How does a small protein hold on to a surface that is part exposed backbone, part grease and part positive charge? The site before us, on archaeal ferrous iron transport protein A, offers a strand edge with hydrogen bonds to satisfy, hydrophobic patches on either side, and several arginines.

Here is the target: MYANDSTPISLIMLNPGEEGQVVYIHGGWGILRRLAELGIYPGAIVRMENKSWGPVVVSVAGIRIAIGRGVASRIYVRPLRRR

And here is our starting minibinder, 63 residues long: SIEEAAREFAEIIRRVASPNEKVRVVFDPEDGESRRFFIIEVPGSVSLEELRRRMEEAERERQ

A model of the two together, with the target as the first chain:
């Protein structure tokens, strides 16, 4: 059983192999809509695959998405489980 | 810059993606400061030069 009662963290804070559930995305409706078209929306499960000090690579619904750090930092998640 | 971003994307994509795997690339040429970001789809085997070209093309076409 896991407890997820902390403040959501930026997607870029997940470590490789960790999953998070999207809580909110910081930005206007245009950004929200376009990310939702990629499967990134509140409630979606995102898995961190790899990261650098620049872009990150995540997977969402079996699709791999490379995201620039500025965009990725606007996506907030609650970690689902730590290994 | 797009050139710097393309280098970073090519490097990380090469680490994680299979050569024929389709990868969605989401980038903002102004590092998250603009309201415009671009989405392109490339194979995991994409070269730096091809990725840069695709990113530049996408930015020019979307104005």

Every structure and every shift in binding that we discuss is computed, with nothing measured at the bench.

The binder's first strand pairs with the target's backbone from Arg64 to Gly68. Its first helix covers the target's Pro55 and Val57, while binder Phe37 rests against the target helix bearing Ile31 and Arg34. Each step makes changes to the parent sequence, the best design so far.

## Step 1: positions 16 and 24

The V16S+R24Q variant is thought to leave this binder better able to bind the target. Like the valine, binder Ser16 touches target Val57 and bonds to Arg64 through the backbone, but it adds a hydrogen bond to target Asn50. Binder Gln24 keeps the arginine's strand pairing while removing a positive charge near target Arg64. Either could help, and both go forward as the new parent.

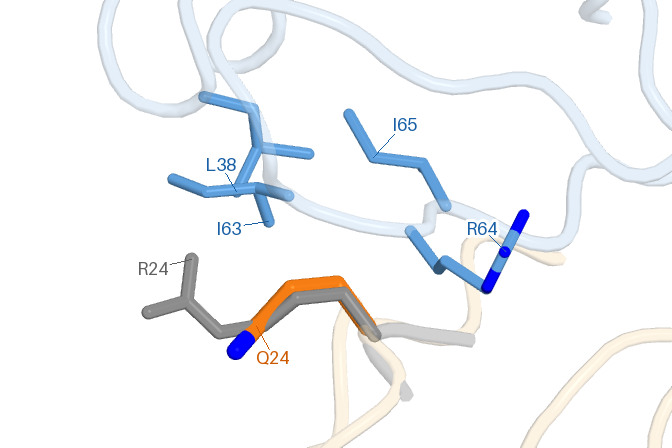
R24Q near target Leu38, Arg64 and Ile65, with the old side chain gray, the new one orange and target residues blue. Throughout, dashed lines are the polar contacts of just the one model drawn; only those that persist from model to model count as bonds in the text.

## Step 2: positions 8 and 9

With E8Q+F9A, the binder is predicted to bind less readily. Binder Gln8 still rests on target Pro55. But binder Phe9 spans the target's Pro55, Ala66, Ile67 and Gly68, whereas alanine only grazes Pro55. Losing that broad nonpolar cover is the likelier cost.

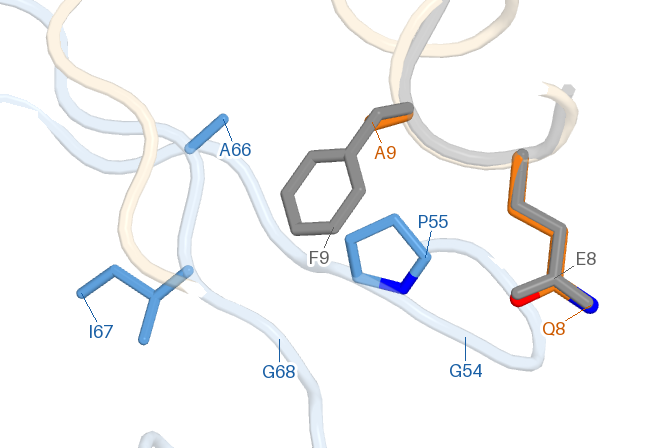
F9A and E8Q beside target Pro55, Ala66, Ile67 and Gly68.

## Step 3: positions 8 and 33

If we make E8Y+E33D, the binder is expected to bind about equally well. Binder Tyr8 lies on target Pro55 as the glutamate does, so the ring finds no new partner. Neither acid at binder position 33 holds a steady contact. We keep the parent.

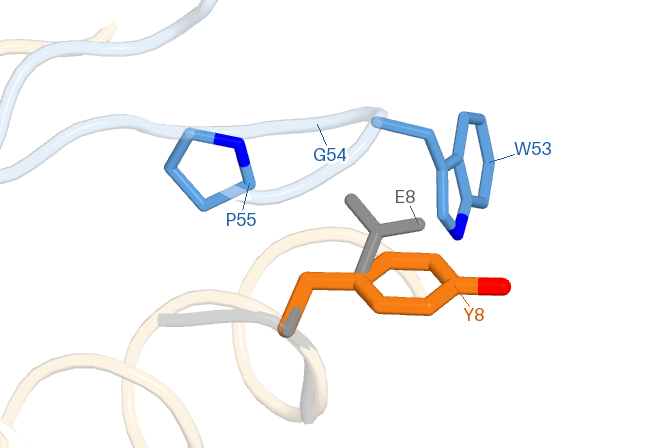
E8Y beside target Trp53, Gly54 and Pro55.

## Step 4: positions 24 and 34

The Q24P+S34R variant's affinity is estimated to be close to the parent's. Proline has no amide hydrogen, and binder position 24 loses its backbone bond to target Arg64, though it keeps the bond to Ala66 and the packing on Leu38 and Ile65. The binder's new Arg34 has no lasting partner. This end of the strand pairing seems forgiving, but the parent stays.

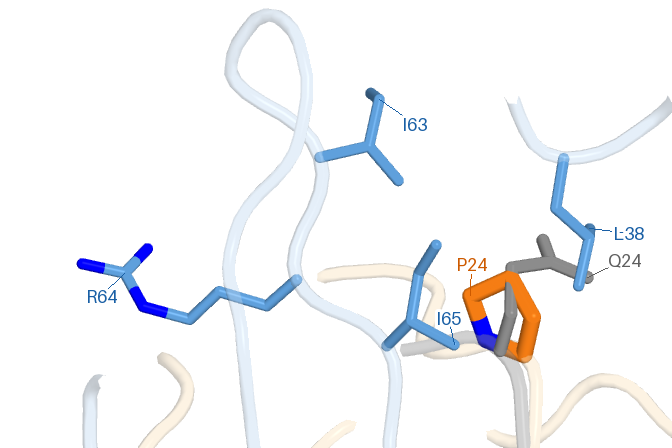
Q24P against target Leu38, Arg64 and Ile65.

## Step 5: positions 16 and 24

In this binder, S16L+Q24R sharply reduces predicted binding. Binder Leu16 touches target Asn50 but cannot supply serine's hydrogen bond. Arginine returns a positive charge to binder position 24, and binder Glu21 and Val23 stop packing on target Arg64. Bulk and charge are both suspects.

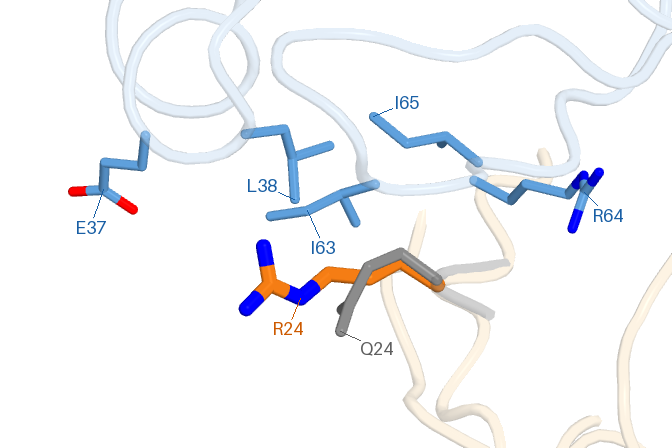
Q24R near target Glu37, Leu38, Arg64 and Ile65.

## Step 6: positions 26 and 33

For V26R+E33L, the computed affinity falls far below the parent's, and the binder sits differently. Binder Val26 bonds to the backbone of target Ala66 and Gly68 and packs on Ile67 and Val71. Arginine loses all this and ends up near a like charge, target Arg34. Binder Leu33 merely brushes target Arg74. Disrupted strand pairing probably explains much of the loss.

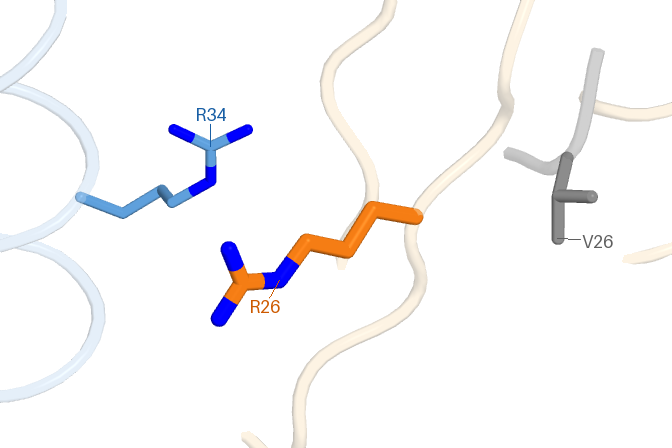
V26R near target Arg34, with the old binder laid onto the new pose.

## Step 7: positions 21 and 39

The E21W+I39W variant is thought to be far less able to bind, and no reliable bound arrangement emerges. In the parent, binder Glu21 forms a salt bridge with target Arg64, and binder Ile39 packs on target Arg34 and Leu38. Tryptophan cannot replace the charge and may crowd the isoleucine's space, though we have no trustworthy contacts to check.

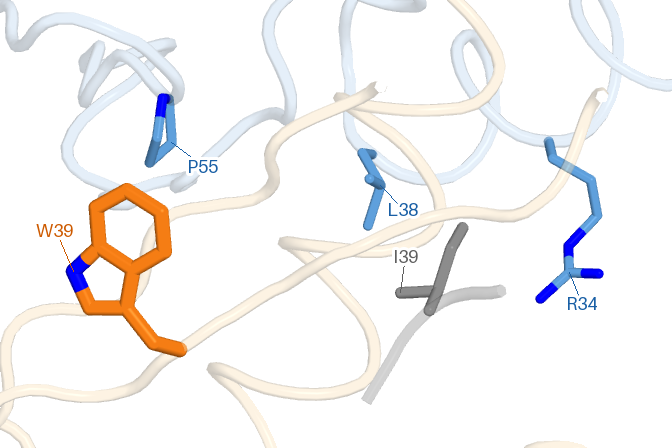
I39W near target Arg34 and Leu38, with the variant laid onto the earlier design's pose.

## Step 8: positions 12 and 37

Carrying I12T+F37H, the binder is predicted to bind much less readily. Binder Ile12 covers the target's Asn50, Lys51, Pro55, Val56 and Val57; threonine keeps only Pro55 and adds a hydrogen bond to Ser52. Binder His37 touches target Ile31 and Val71 and makes a backbone bond to Arg34. The new polar bonds apparently cannot repay the lost hydrophobic packing.

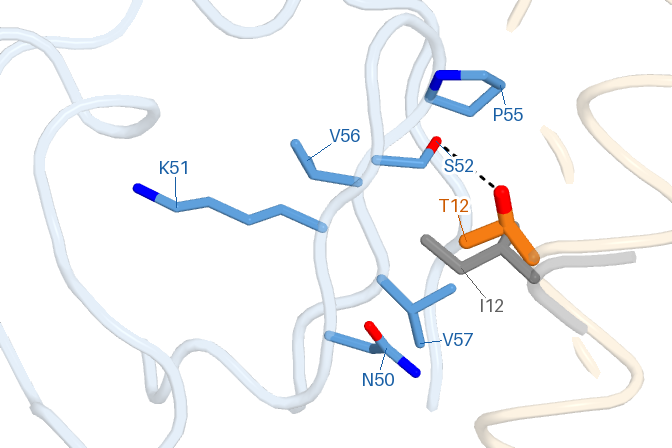
I12T among target Asn50, Lys51, Ser52, Pro55 and Val57.

## Step 9: positions 9 and 37

If we make F9H+F37L, the binder is expected to bind worse. Binder His9 keeps target Pro55 and Ala66 but loses Ile67 and Gly68. Binder Leu37 trades target Gly30 for Leu35 and Val71, while binder Val26 lets go of Val71. The contacts cast more suspicion on histidine, but this pair alone cannot settle it.

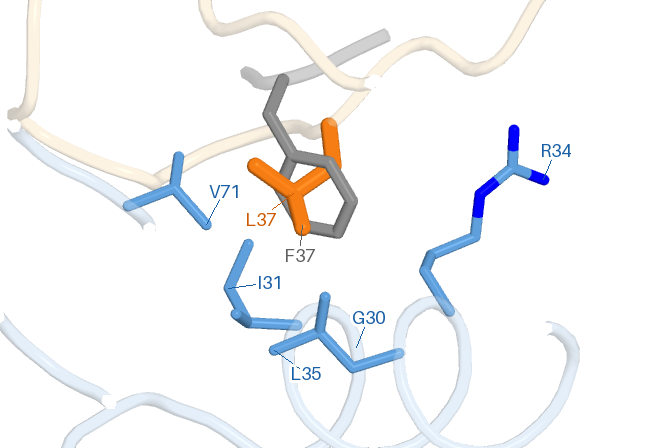
F37L against target Ile31, Arg34, Leu35 and Val71.

## Step 10: positions 12 and 24

The I12T+Q24R variant's affinity is estimated to be lower than the parent's. Binder Thr12 now touches only target Val57, while binder Arg24 makes the same contacts as glutamine. Both threonine variants shed packing, suggesting that this patch wants a larger nonpolar group, although the restored charge may contribute.

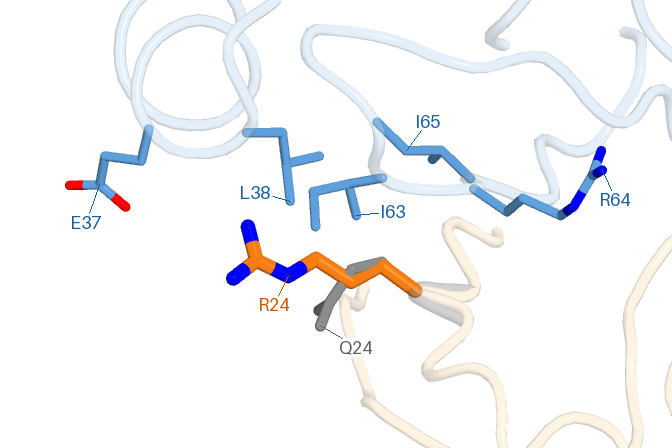
Q24R beside target Leu38, Ile63, Arg64 and Ile65.

## Step 11: positions 8 and 13

Here E8D+I13K greatly weakens predicted binding, leaving no dependable model of the complex. Binder position 8 has accepted tyrosine, so suspicion leans toward position 13, where lysine would put a charge in place of isoleucine packed on target Ala66. Aspartate, a poor helix former, could also hurt.

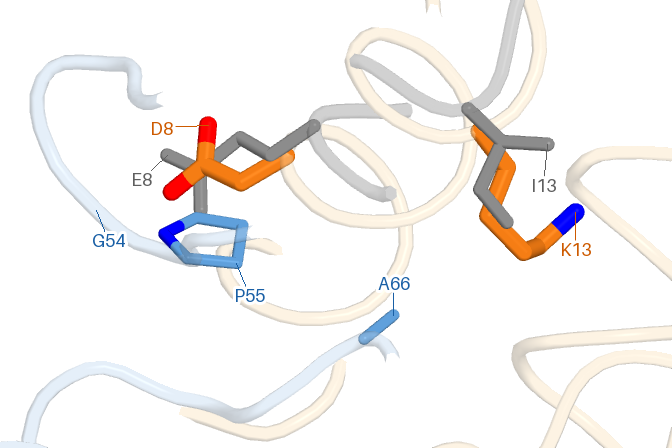
E8D and I13K near target Gly54, Pro55 and Ala66.

## Step 12: positions 21 and 25

For E21T+V25Y, the computed affinity drops steeply, again without a credible placement. Threonine cannot make binder Glu21's salt bridge to target Arg64. Binder Val25 scarcely reaches target Ala66, so tyrosine there might instead disturb the binder's own fold. Both variants lacking Glu21 fare badly, but each carries a second change.

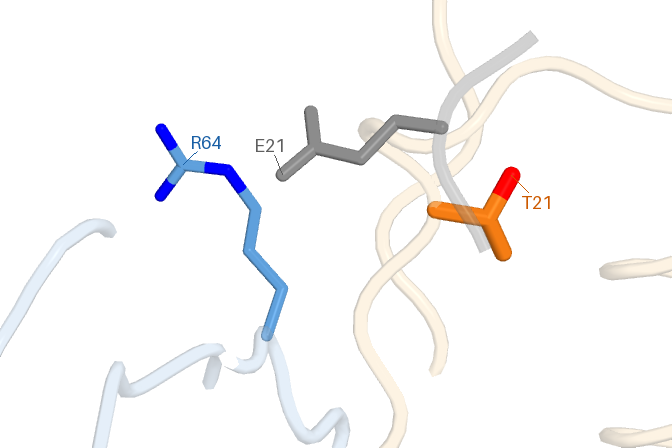
E21T near target Arg64, with the variant laid onto the earlier design's pose.

## Step 13: positions 16 and 34

The S16L+S34D variant is thought to be much less able to bind. The hydrogen bond to target Asn50 disappears again, and binder Phe9, Ile12 and Val23 lose touch with target Gly68, Lys51 and Arg64, respectively. Binder Asp34 makes no steady contact. Two large declines now share leucine, which suggests that position 16 has little room.

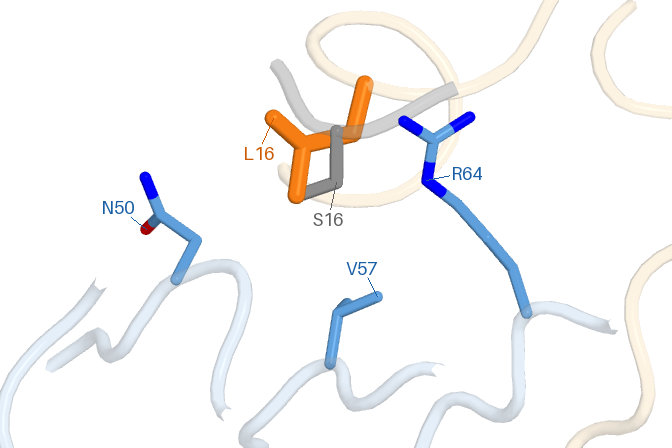
S16L beside target Asn50, Val57 and Arg64.

## Step 14: positions 17 and 37

With A17D+F37Y, the binder is predicted to bind less readily. Binder Tyr37 adds hydrogen bonds to the backbone of target Gly30 and Ile31. However, binder Asp17 finds no partner, neighbouring Ser16 loses target Val57 and Arg64, and binder Glu21 stops packing on Arg64. That local loosening may outweigh the new bonds.

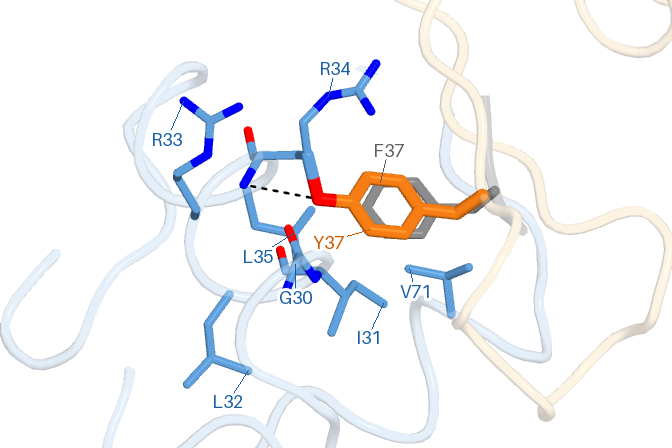
F37Y beside target Gly30, Ile31 and Arg34.

## Step 15: positions 28 and 37

If we make D28E+F37L, the binder is expected to bind better. Binder Asp28 only grazes target Val71; glutamate, one carbon longer, packs on it and forms a salt bridge with target Arg74. Binder Leu37 fits against target Ile31, Arg34, Leu35 and Val71, as in step 9. We cannot divide the credit, and both changes enter the new parent.

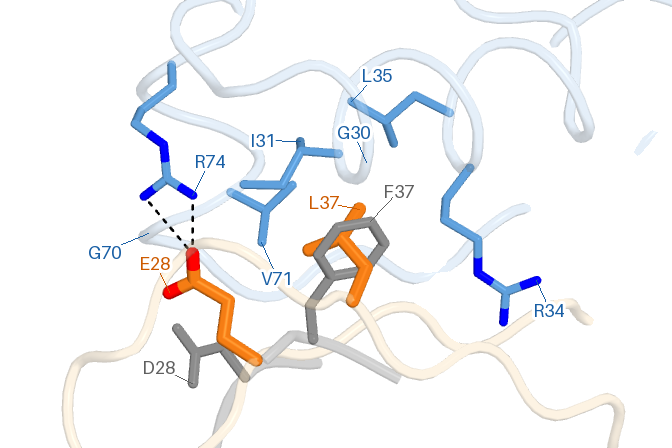
F37L and D28E against target Ile31, Leu35, Val71 and Arg74.

## Step 16: positions 5 and 9

The A5Q+F9H variant's affinity is estimated to be below the new parent's. Binder position 5 stays clear of the target. Binder His9 keeps target Pro55, Ala66 and Ile67 but loses Gly68, so even a ring that preserves most contacts seems a poor substitute when it is smaller and more polar.

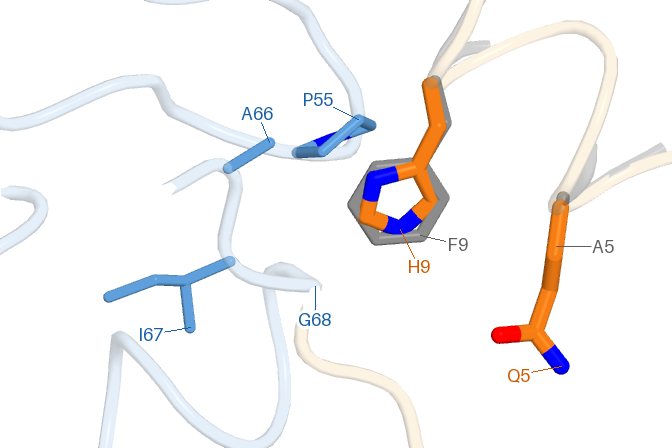
F9H and A5Q, with target Pro55, Ala66, Ile67 and Gly68.

## Step 17: positions 15 and 62

In this binder, R15A+R62H leaves predicted binding about the same. Binder Arg15 donates a hydrogen bond to the backbone of target Lys51, whereas alanine just skims Asn50. Binder position 62 has no steady contact either way. The bond seems dispensable, perhaps because water can replace it. The parent stays.

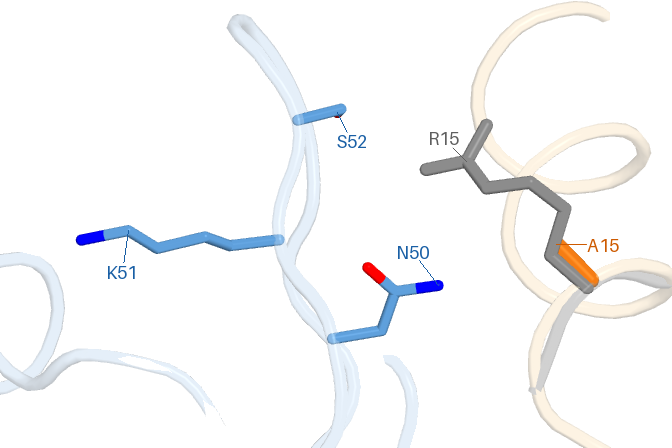
R15A near target Asn50, Lys51 and Ser52.

## Step 18: positions 9 and 15

For F9H+R15A, the computed affinity declines from the parent's. Binder Ala15 again gives up the bond to target Lys51, a loss tolerated in the previous step. That points to binder His9, which no longer reaches target Ile67 or Gly68.

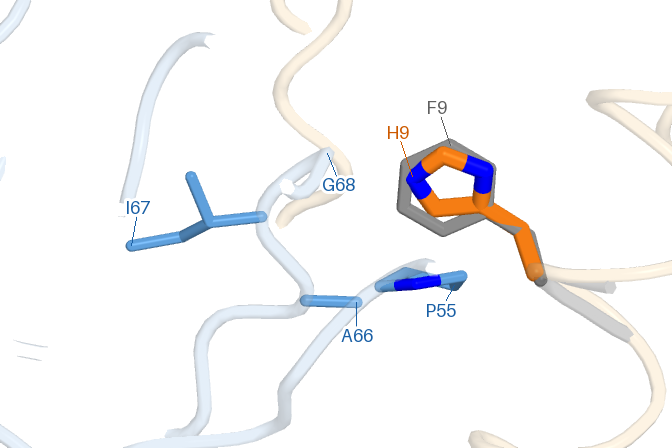
F9H beside target Pro55, Ala66, Ile67 and Gly68.

## Step 19: positions 9 and 52

The F9H+R52E variant is thought to be less able to bind. Binder position 52, in the second helix, makes no steady target contact, and binder His9 again covers only target Pro55 and Ala66. Binder Leu37 gains a backbone bond to target Arg34, yet histidine at position 9 accompanies a decline with every partner tried.

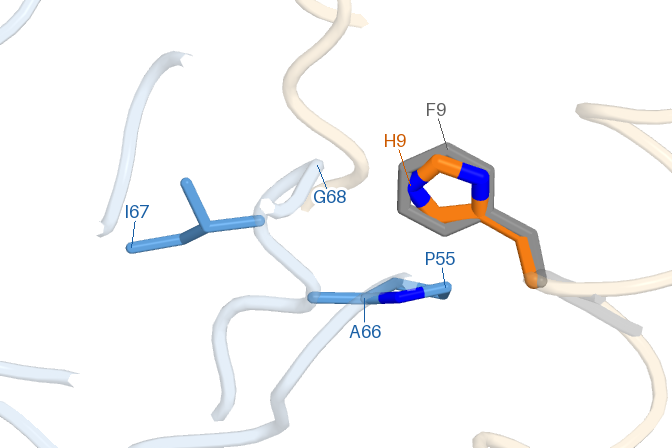
F9H against target Pro55 and Ala66, with Ile67 and Gly68 nearby.

## What the target wants

Our best design comes from step 15 and carries V16S+R24Q+D28E+F37L. It is predicted to bind better than the start, with a confidently modelled interface.

Here is its sequence: SIEEAAREFAEIIRRSASPNEKVQVVFEPEDGESRRLFIIEVPGSVSLEELRRRMEEAERERQ

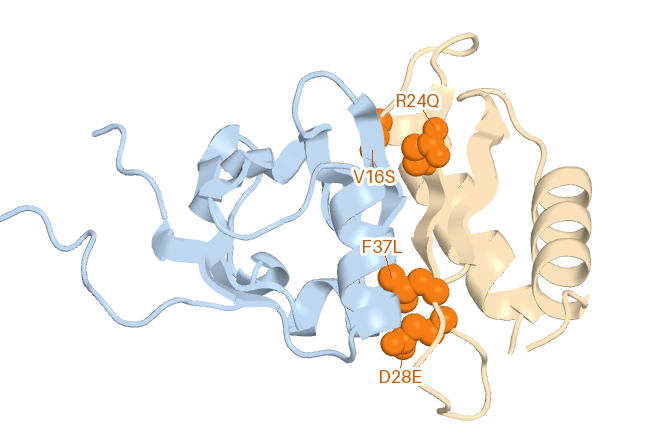
The final complex, with the target pale blue, the binder pale orange and side chains that differ from the start as orange spheres.

The predictions favor a binder strand paired with the target's edge, especially through Val26, with hydrophobic side chains on both flanks. On one side, binder Phe9, Ile12 and Ile13 cover the target's Pro55, Val57 and Ala66. On the other, binder Leu37 and Ile39 meet the target's Ile31, Leu35 and Leu38.

Around that core, they favor a small hydrogen-bonding residue at binder position 16, facing target Asn50, a neutral one at 24, and glutamates at 21 and 28 to reach target Arg64 and Arg74. Binder positions 8 and 15 look more permissive.

Since the changes come in pairs, these preferences remain inferences. The predictions argue against smaller or polar residues at binder positions 9 and 12, leucine at 16, positive charge at 13 or 26, and giving up the acid at 21. A new hydrogen bond seems a poor trade when it costs the packing around it.